The target was an SH3 domain-containing protein from Algimonas.

Target sequence: MSSTQKLTLTATATLGGLYHVDADKTPSGFAVPRFVSLKFGKVNARTGPSRNHSIAYQYQRRGLPVIVVAETEMWRKVRDISGDEAWVRKPALSGEKFAVLTTEATLYAKPDASARSLARIEQGALVQLETCSSDGYCLIRTDNGIKGFTEKHALWGAQNID

Starting nanobody, numbered sequentially along the chain: QVKLEESGGGSVQAGGSLRLSCAASGHISSNVRMGWFRQVPGKEREGVARITRLLNKLWYADSVRDRFTISQDNAKNTVYLQMNSLKLEDTAIYYCTLLQIDYLRGKIIPEVWGQGTQVTVSS

A model of the two together, with the target as the first chain:
Amino acid sequence: MSSTQKLTLTATATLGGLYHVDADKTPSGFAVPRFVSLKFGKVNARTGPSRNHSIAYQYQRRGLPVIVVAETEMWRKVRDISGDEAWVRKPALSGEKFAVLTTEATLYAKPDASARSLARIEQGALVQLETCSSDGYCLIRTDNGIKGFTEKHALWGAQNID
Amino acid sequence: QVKLEESGGGSVQAGGSLRLSCAASGHISSNVRMGWFRQVPGKEREGVARITRLLNKLWYADSVRDRFTISQDNAKNTVYLQMNSLKLEDTAIYYCTLLQIDYLRGKIIPEVWGQGTQVTVSS
């Protein structure tokens, strides 16, 4: 089994057990679950939805995609690709769409593996997610501004979880 | 086979600073957790700080939060522990650790440990 298949299955496993809440029943007015991204380069993730709860860990990666799995008015419970869950402040999250490469992948000029290769993107790279198609490719933008297509299954953050 | 090489230990007066380094040799994927444990003789080892490299997700023990900073240099496969405002109770043997993780298959390659480096804080 290739490393791509292993990472894809891991990404699928971390999407399990999600409890759906319609947008009209959430404090935010958006559905749960949903992908969002970290707005800042330092985000405290806490054991509960208040400043009085201890910090479980700190994220230091602006743009990291996470899944909102629960909400209160001012707090969001987020799950990362590792499956860990903790609470962050509402203002620490953005609706801007990003994904993390779960494996090394090729960036193509067209949504087709026979197309001209534009670049290789390393495992763990953070990319902005533009659009994804039913043919299994997503248009992404790298941090140095290159746009191109890569396979959707290599991108954690591109999954349809709504 | 992954091997860890620690450096930067030594003696310092209370209130001082030290920077520990841990360089990993061999092929290391980006899906690793690296960090530091410490042990005072006669006591159990305790975690000090960890970083999950893929997520750049940092954890600290409460006793060192805001005084210690873990960081990484992926190009050199190295993690650093900046220890500021050192206290007598920070005296211990500090061990670097590395864990390679395959969440998909439940496989965890056994955690690799460095040999330890002594940190001594005096008044």

All structures and outcomes described here were predicted by computation, and none was measured.

## Round 1: K57L/L58T

Both substitutions fell in the binder's CDR2. K57 had formed salt bridges with target D80 and D84, hydrogen-bonded to S82 and rested against Y57 and Y59. Binder L58 had paired its backbone with target Q58 and touched Q60.

Modelling K57L/L58T suggested far poorer binding, so the starting design remained the baseline. The variant could not be placed reliably on the target. Losing the positive charge facing two aspartates was a plausible cause, though L58T may have contributed.

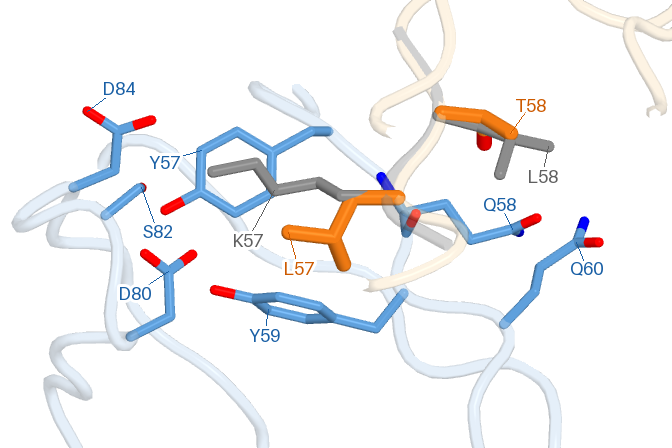
K57L/L58T laid onto the earlier pose near target Y57, Q58, D80 and D84, with old side chains gray, new ones orange and target residues blue. In every panel, a dashed line is a polar contact in that particular model; the discussion ignores those that don't recur across predictions.

## Round 2: L58P/D102P

Prolines replaced binder L58, the backbone partner of target Q58, and binder D102, a CDR3 residue with no consistent target contact.

With L58P/D102P, predicted binding was severely compromised, and the pair was dropped. No dependable pose emerged. Proline lacks an amide hydrogen and restricts the backbone, so it may have disrupted the pairing at position 58.

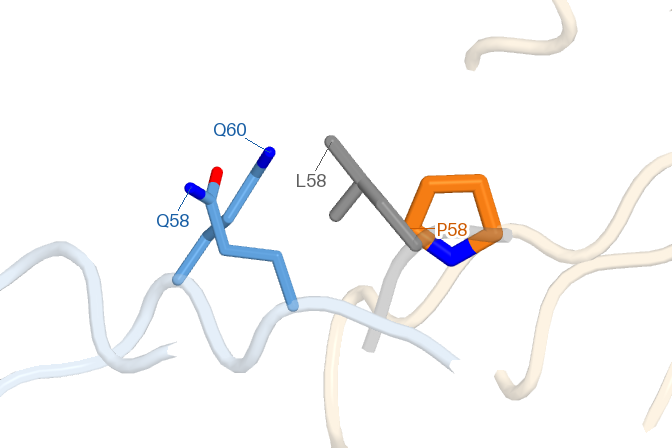
L58P beside target Q58 and Q60.

## Round 3: L58G/L104M

Binder L58 had lain along target Q58 and Q60, while L104 in CDR3 had touched target T10.

Carrying L58G/L104M, the modelled complex appeared much less stable than the baseline, which was retained. Its geometry was uncertain. Glycine may have loosened the paired backbone while removing the side chain that met target Q60, but its effect was not separated from that of L104M.

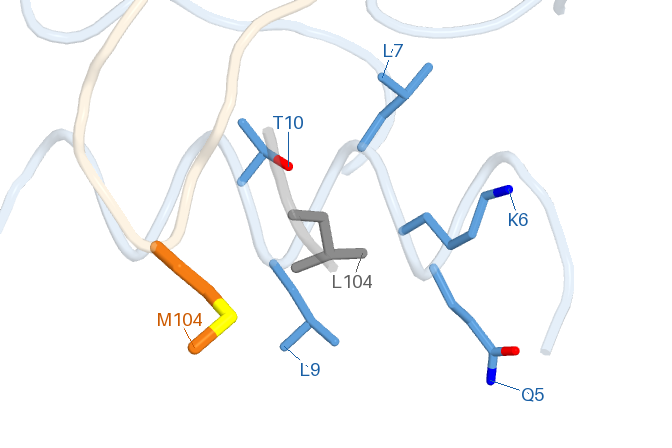
L104M laid onto the earlier pose near target L7, L9 and T10.

## Round 4: K107R

K107, in the binder's CDR3, had made no lasting contact with the target.

For K107R, predicted binding was higher, and the variant became the baseline. Arginine preserved the positive charge and likewise found no regular partner, so the contacts did not explain the gain.

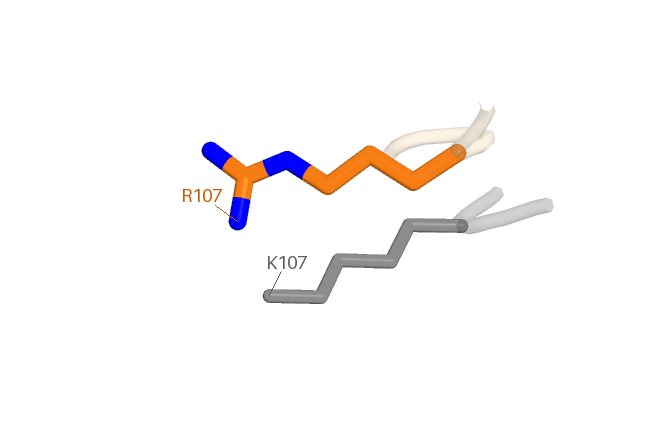
K107R, with no target residue close enough to draw.

## Round 5: S30I/Y103L

S30 in CDR1 had hydrogen-bonded to the backbone of target Q123, and Y103 in CDR3 had leaned on target T10 and S82.

Modelling S30I/Y103L suggested better binding, and both were carried forward. In a shifted pose, I30 packed against target Q123 and L103 formed a backbone hydrogen bond with target A11, while binder K57 lost its bond to target S82. The added nonpolar contact, the new backbone pairing or both could have helped.

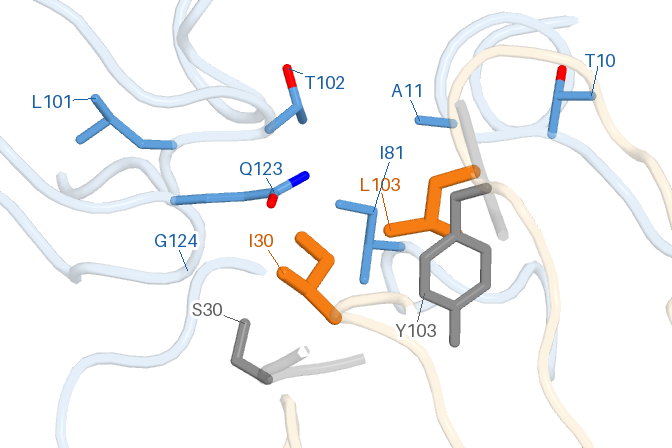
S30I/Y103L with target T10, A11 and Q123.

## Round 6: G106P

G106 in CDR3 had only grazed target T8 and T10.

With G106P, binding was predicted to be essentially untouched, and the baseline kept glycine. Proline made no persistent contact, although the binder moved and its L104 reached target L9. The loop seemed to tolerate a stiffer residue here without profiting from it.

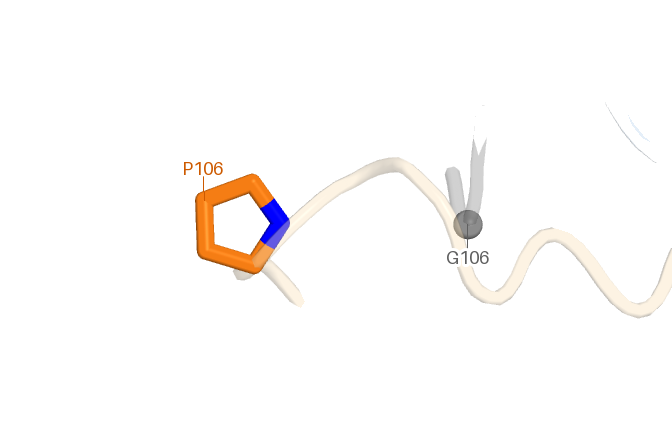
G106P, with the old binder laid onto the new pose and no target residue near enough to show.

## Round 7: N56V/L103W

N56 in CDR2 had touched target Q60, paired backbones with it and made a further hydrogen bond to its main chain. Binder L103 had held target A11 through the backbone.

Carrying N56V/L103W, the computed complex appeared more stable than the baseline and replaced it. Both backbone pairings survived. V56 gave up the extra hydrogen bond but lay against target Q60 and R61, and W103 reached target I81 and V100. Binder framework residue R65 also bonded to the backbone of target I55. Greater burial of nonpolar surface probably helped, though neither substitution could be credited alone.

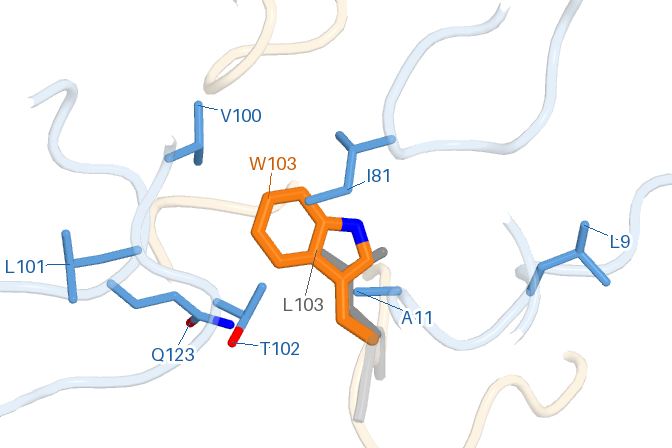
L103W with target A11, I81 and V100.

## Round 8: V56N/K57R

Binder V56 had contacted target Q60 and R61. Its neighbour K57 had run past target Y57 and Y59 to pair with D80 and D84.

For V56N/K57R, predicted binding was lower, and neither was kept. N56 recovered its extra bond to target Q60, and R57 retained both salt bridges. However, the pose shifted: binder L55 left target I81 and binder R65 released target I55, while binder W103 picked up target T10. The bulkier arginine may have fitted less well despite its matching charge, or valine's packing may have been missed.

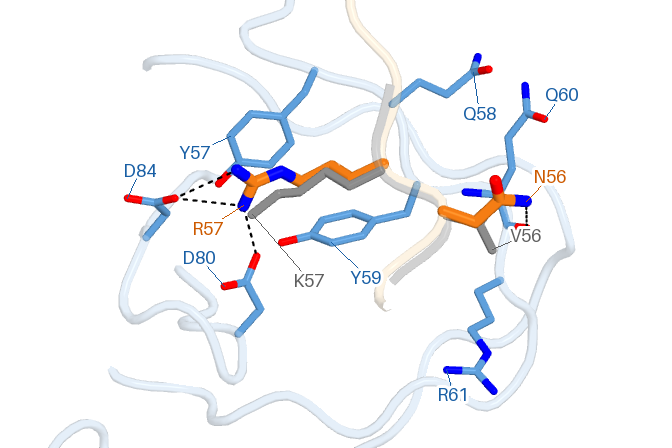
V56N/K57R with target Y57, Y59, Q60, D80 and D84.

## Round 9: R33A

R33 in CDR1 had no regular partner on the target.

Modelling R33A suggested roughly unchanged binding, so the baseline stood. Alanine found no partner either, but the pose moved. Binder N31 bonded to the backbone of target S3, binder L54 met target L7, and binder W103 traded target A11 and I81 for T10. These gains and losses may have cancelled out.

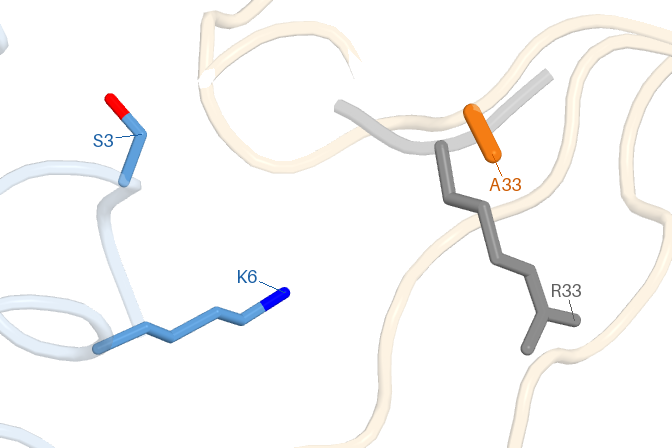
R33A near target S3 and K6.

## Round 10: I30Q/W103G

Binder I30 had rested on target Q123. Binder W103 had covered target I81 and V100 and paired backbones with A11.

With I30Q/W103G, binding was expected to be badly compromised, and the pair was discarded. In the altered pose, Q30 still touched target Q123 and added a hydrogen bond to E122, but G103 held no stable contact. Removing the large ring from a hydrophobic patch seemed the likelier cause.

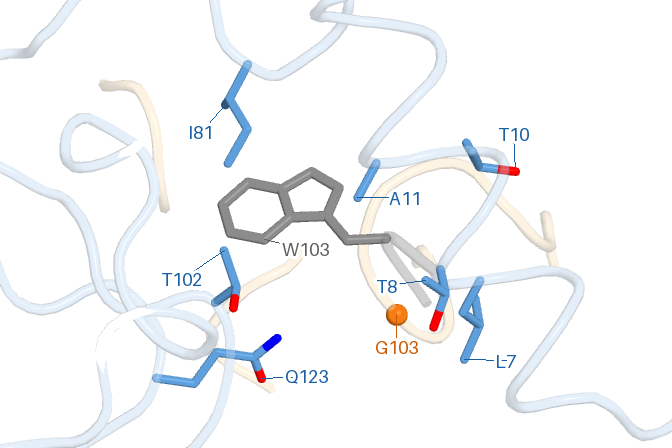
W103G with target A11, I81 and T102.

## Round 11: V56D/K57G

Binder V56 had sat against target Q60 and R61, and binder K57 had supplied the charge opposite target D80 and D84.

Carrying V56D/K57G, the predicted complex appeared far less stable than the baseline, which stayed in place. No reliable binding mode was found. Removing lysine and adding a carboxylate beside it probably left CDR2 poorly matched to this acidic patch.

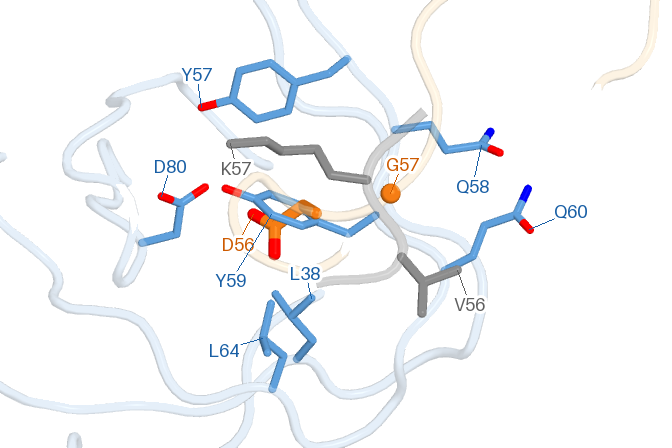
V56D/K57G laid onto the earlier pose near target Y57, Y59, Q60 and D80.

## Round 12: L54Q

L54 in CDR2 had touched target G124 and hydrogen-bonded through its backbone to target R61.

For L54Q, computed binding was much lower, and leucine was retained. Glutamine kept both contacts, and only the bond from binder R65 to target I55 disappeared, which hardly explained so large a drop. One possibility was the cost of partly burying a polar amide near target V100.

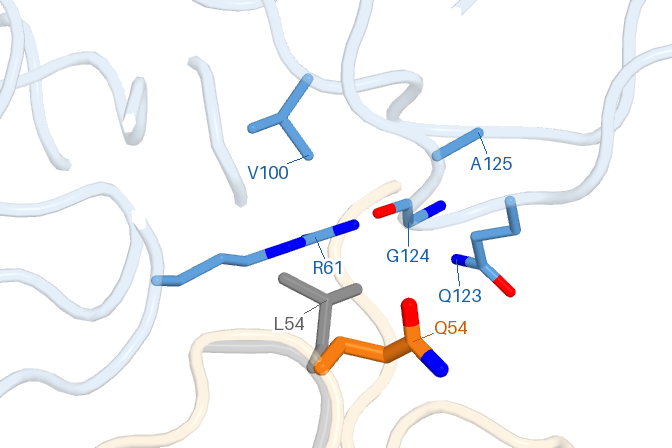
L54Q with target R61, V100 and G124.

## Round 13: N31L/L99A

N31 in CDR1 had just brushed target Q123, and L99 in CDR3 had made no sustained target contact.

Modelling N31L/L99A suggested better binding, and both joined the baseline. L31 settled against target I81 and S82, while A99 stayed out of steady contact. As the pose adjusted, binder I30 gained target T102, and binder L54 gained target I81 and V100. The hydrogen bonds from binder R65 and W103 to target I55 and A11, respectively, were lost. Broader hydrophobic packing apparently outweighed them, though an indirect contribution from L99A remained possible.

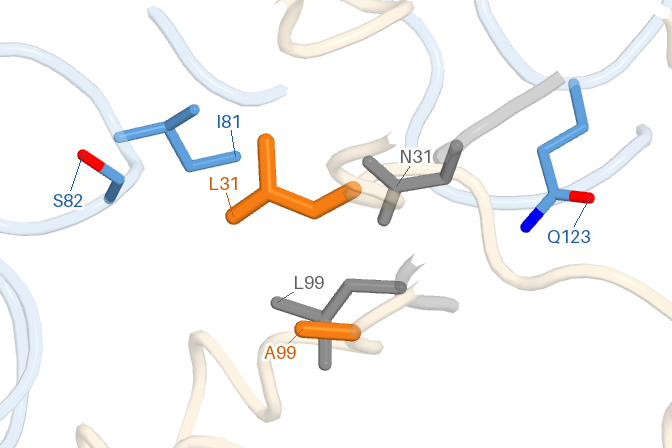
N31L/L99A with target I81, S82 and Q123.

## Round 14: L55N/V56Y

In CDR2, L55 had nestled among target L64, D80 and I81, and binder V56 had adjoined target Q60 and R61.

With L55N/V56Y, predicted binding was greatly weakened, leaving the baseline unchanged. Y56 preserved valine's contacts. N55 kept target L64 and hydrogen-bonded to D80, but lost I81. The new bond probably could not repay the loss of leucine's nonpolar surface, although tyrosine's bulk may also have mattered.

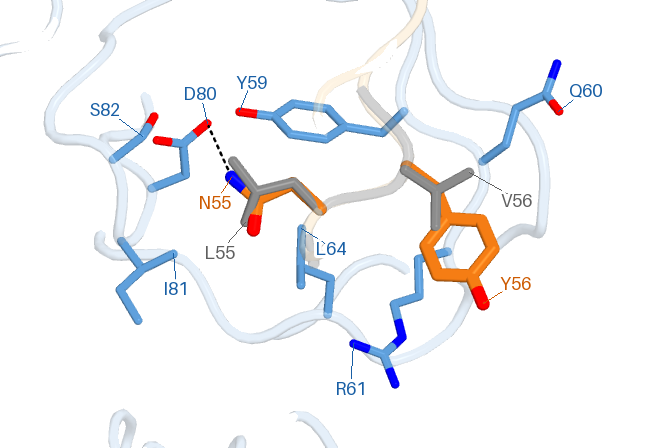
L55N/V56Y with target Q60, R61, L64, D80 and I81.

## Round 15: V56I/K57N

Binder V56 had engaged target Q60 and R61. Binder K57 had lain on target Y57 and Y59, bridged D80 and D84, and once again hydrogen-bonded to S82.

Carrying V56I/K57N, the modelled complex appeared much less stable than the baseline, and the variant was set aside. It gave no trustworthy pose. Because valine to isoleucine was a modest change, suspicion fell mainly on the short, neutral asparagine, which could not replace the salt bridges.

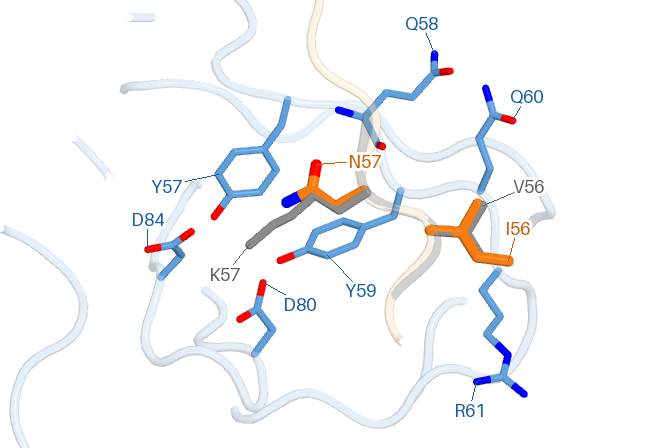
V56I/K57N laid onto the earlier pose near target Y59, Q60, D80 and D84.

## Round 16: W103Y

Binder W103 had packed against target I81, T102 and W156.

For W103Y, predicted binding was about steady, and the baseline kept tryptophan. Tyrosine still met target I81 and T102 but no longer reached W156, suggesting that a smaller aromatic ring supplied most of the useful packing.

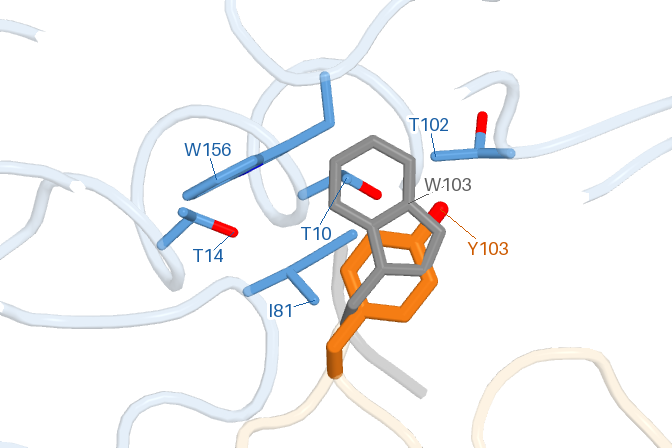
W103Y with target I81, T102 and W156.

## The resulting design and the target's preferences

The best design carried S30I/N31L/N56V/L99A/Y103W/K107R. It was predicted to bind far better than the starting nanobody, and its interface was modelled with confidence.

Final sequence: QVKLEESGGGSVQAGGSLRLSCAASGHISILVRMGWFRQVPGKEREGVARITRLLVKLWYADSVRDRFTISQDNAKNTVYLQMNSLKLEDTAIYYCTLAQIDWLRGRIIPEVWGQGTQVTVSS

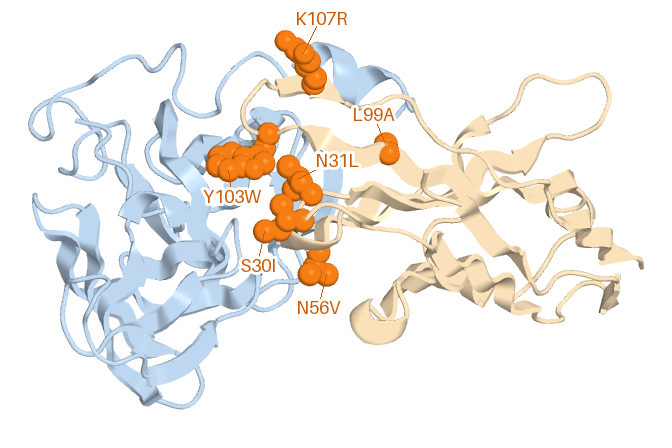
The whole final complex, with the target pale blue, the binder pale orange and side chains that differ from the start as orange spheres.

The predictions favored an interface centred on binder residues 54 to 58. Lysine at 57 suited target D80 and D84 and the adjacent tyrosines, while binder V56 and L58 paired backbones with target Q60 and Q58. Around target I81, they favored nonpolar binder side chains: leucines at 31, 54 and 55, and tryptophan or tyrosine at 103. Binder I30 extended this packing to target T102 and Q123.

The changes to avoid, according to the predictions, were replacing binder K57, even with arginine, putting threonine, proline or glycine at 58, introducing polar amides at 54 or 55, and stripping the side chain from 103. Among these, only the penalty at 54 came from a single substitution, and the rest were inferred from pairs. Overall, the favored binder kept its lysine anchor and CDR2 backbone pairing while covering more of the target's neighbouring hydrophobic surface.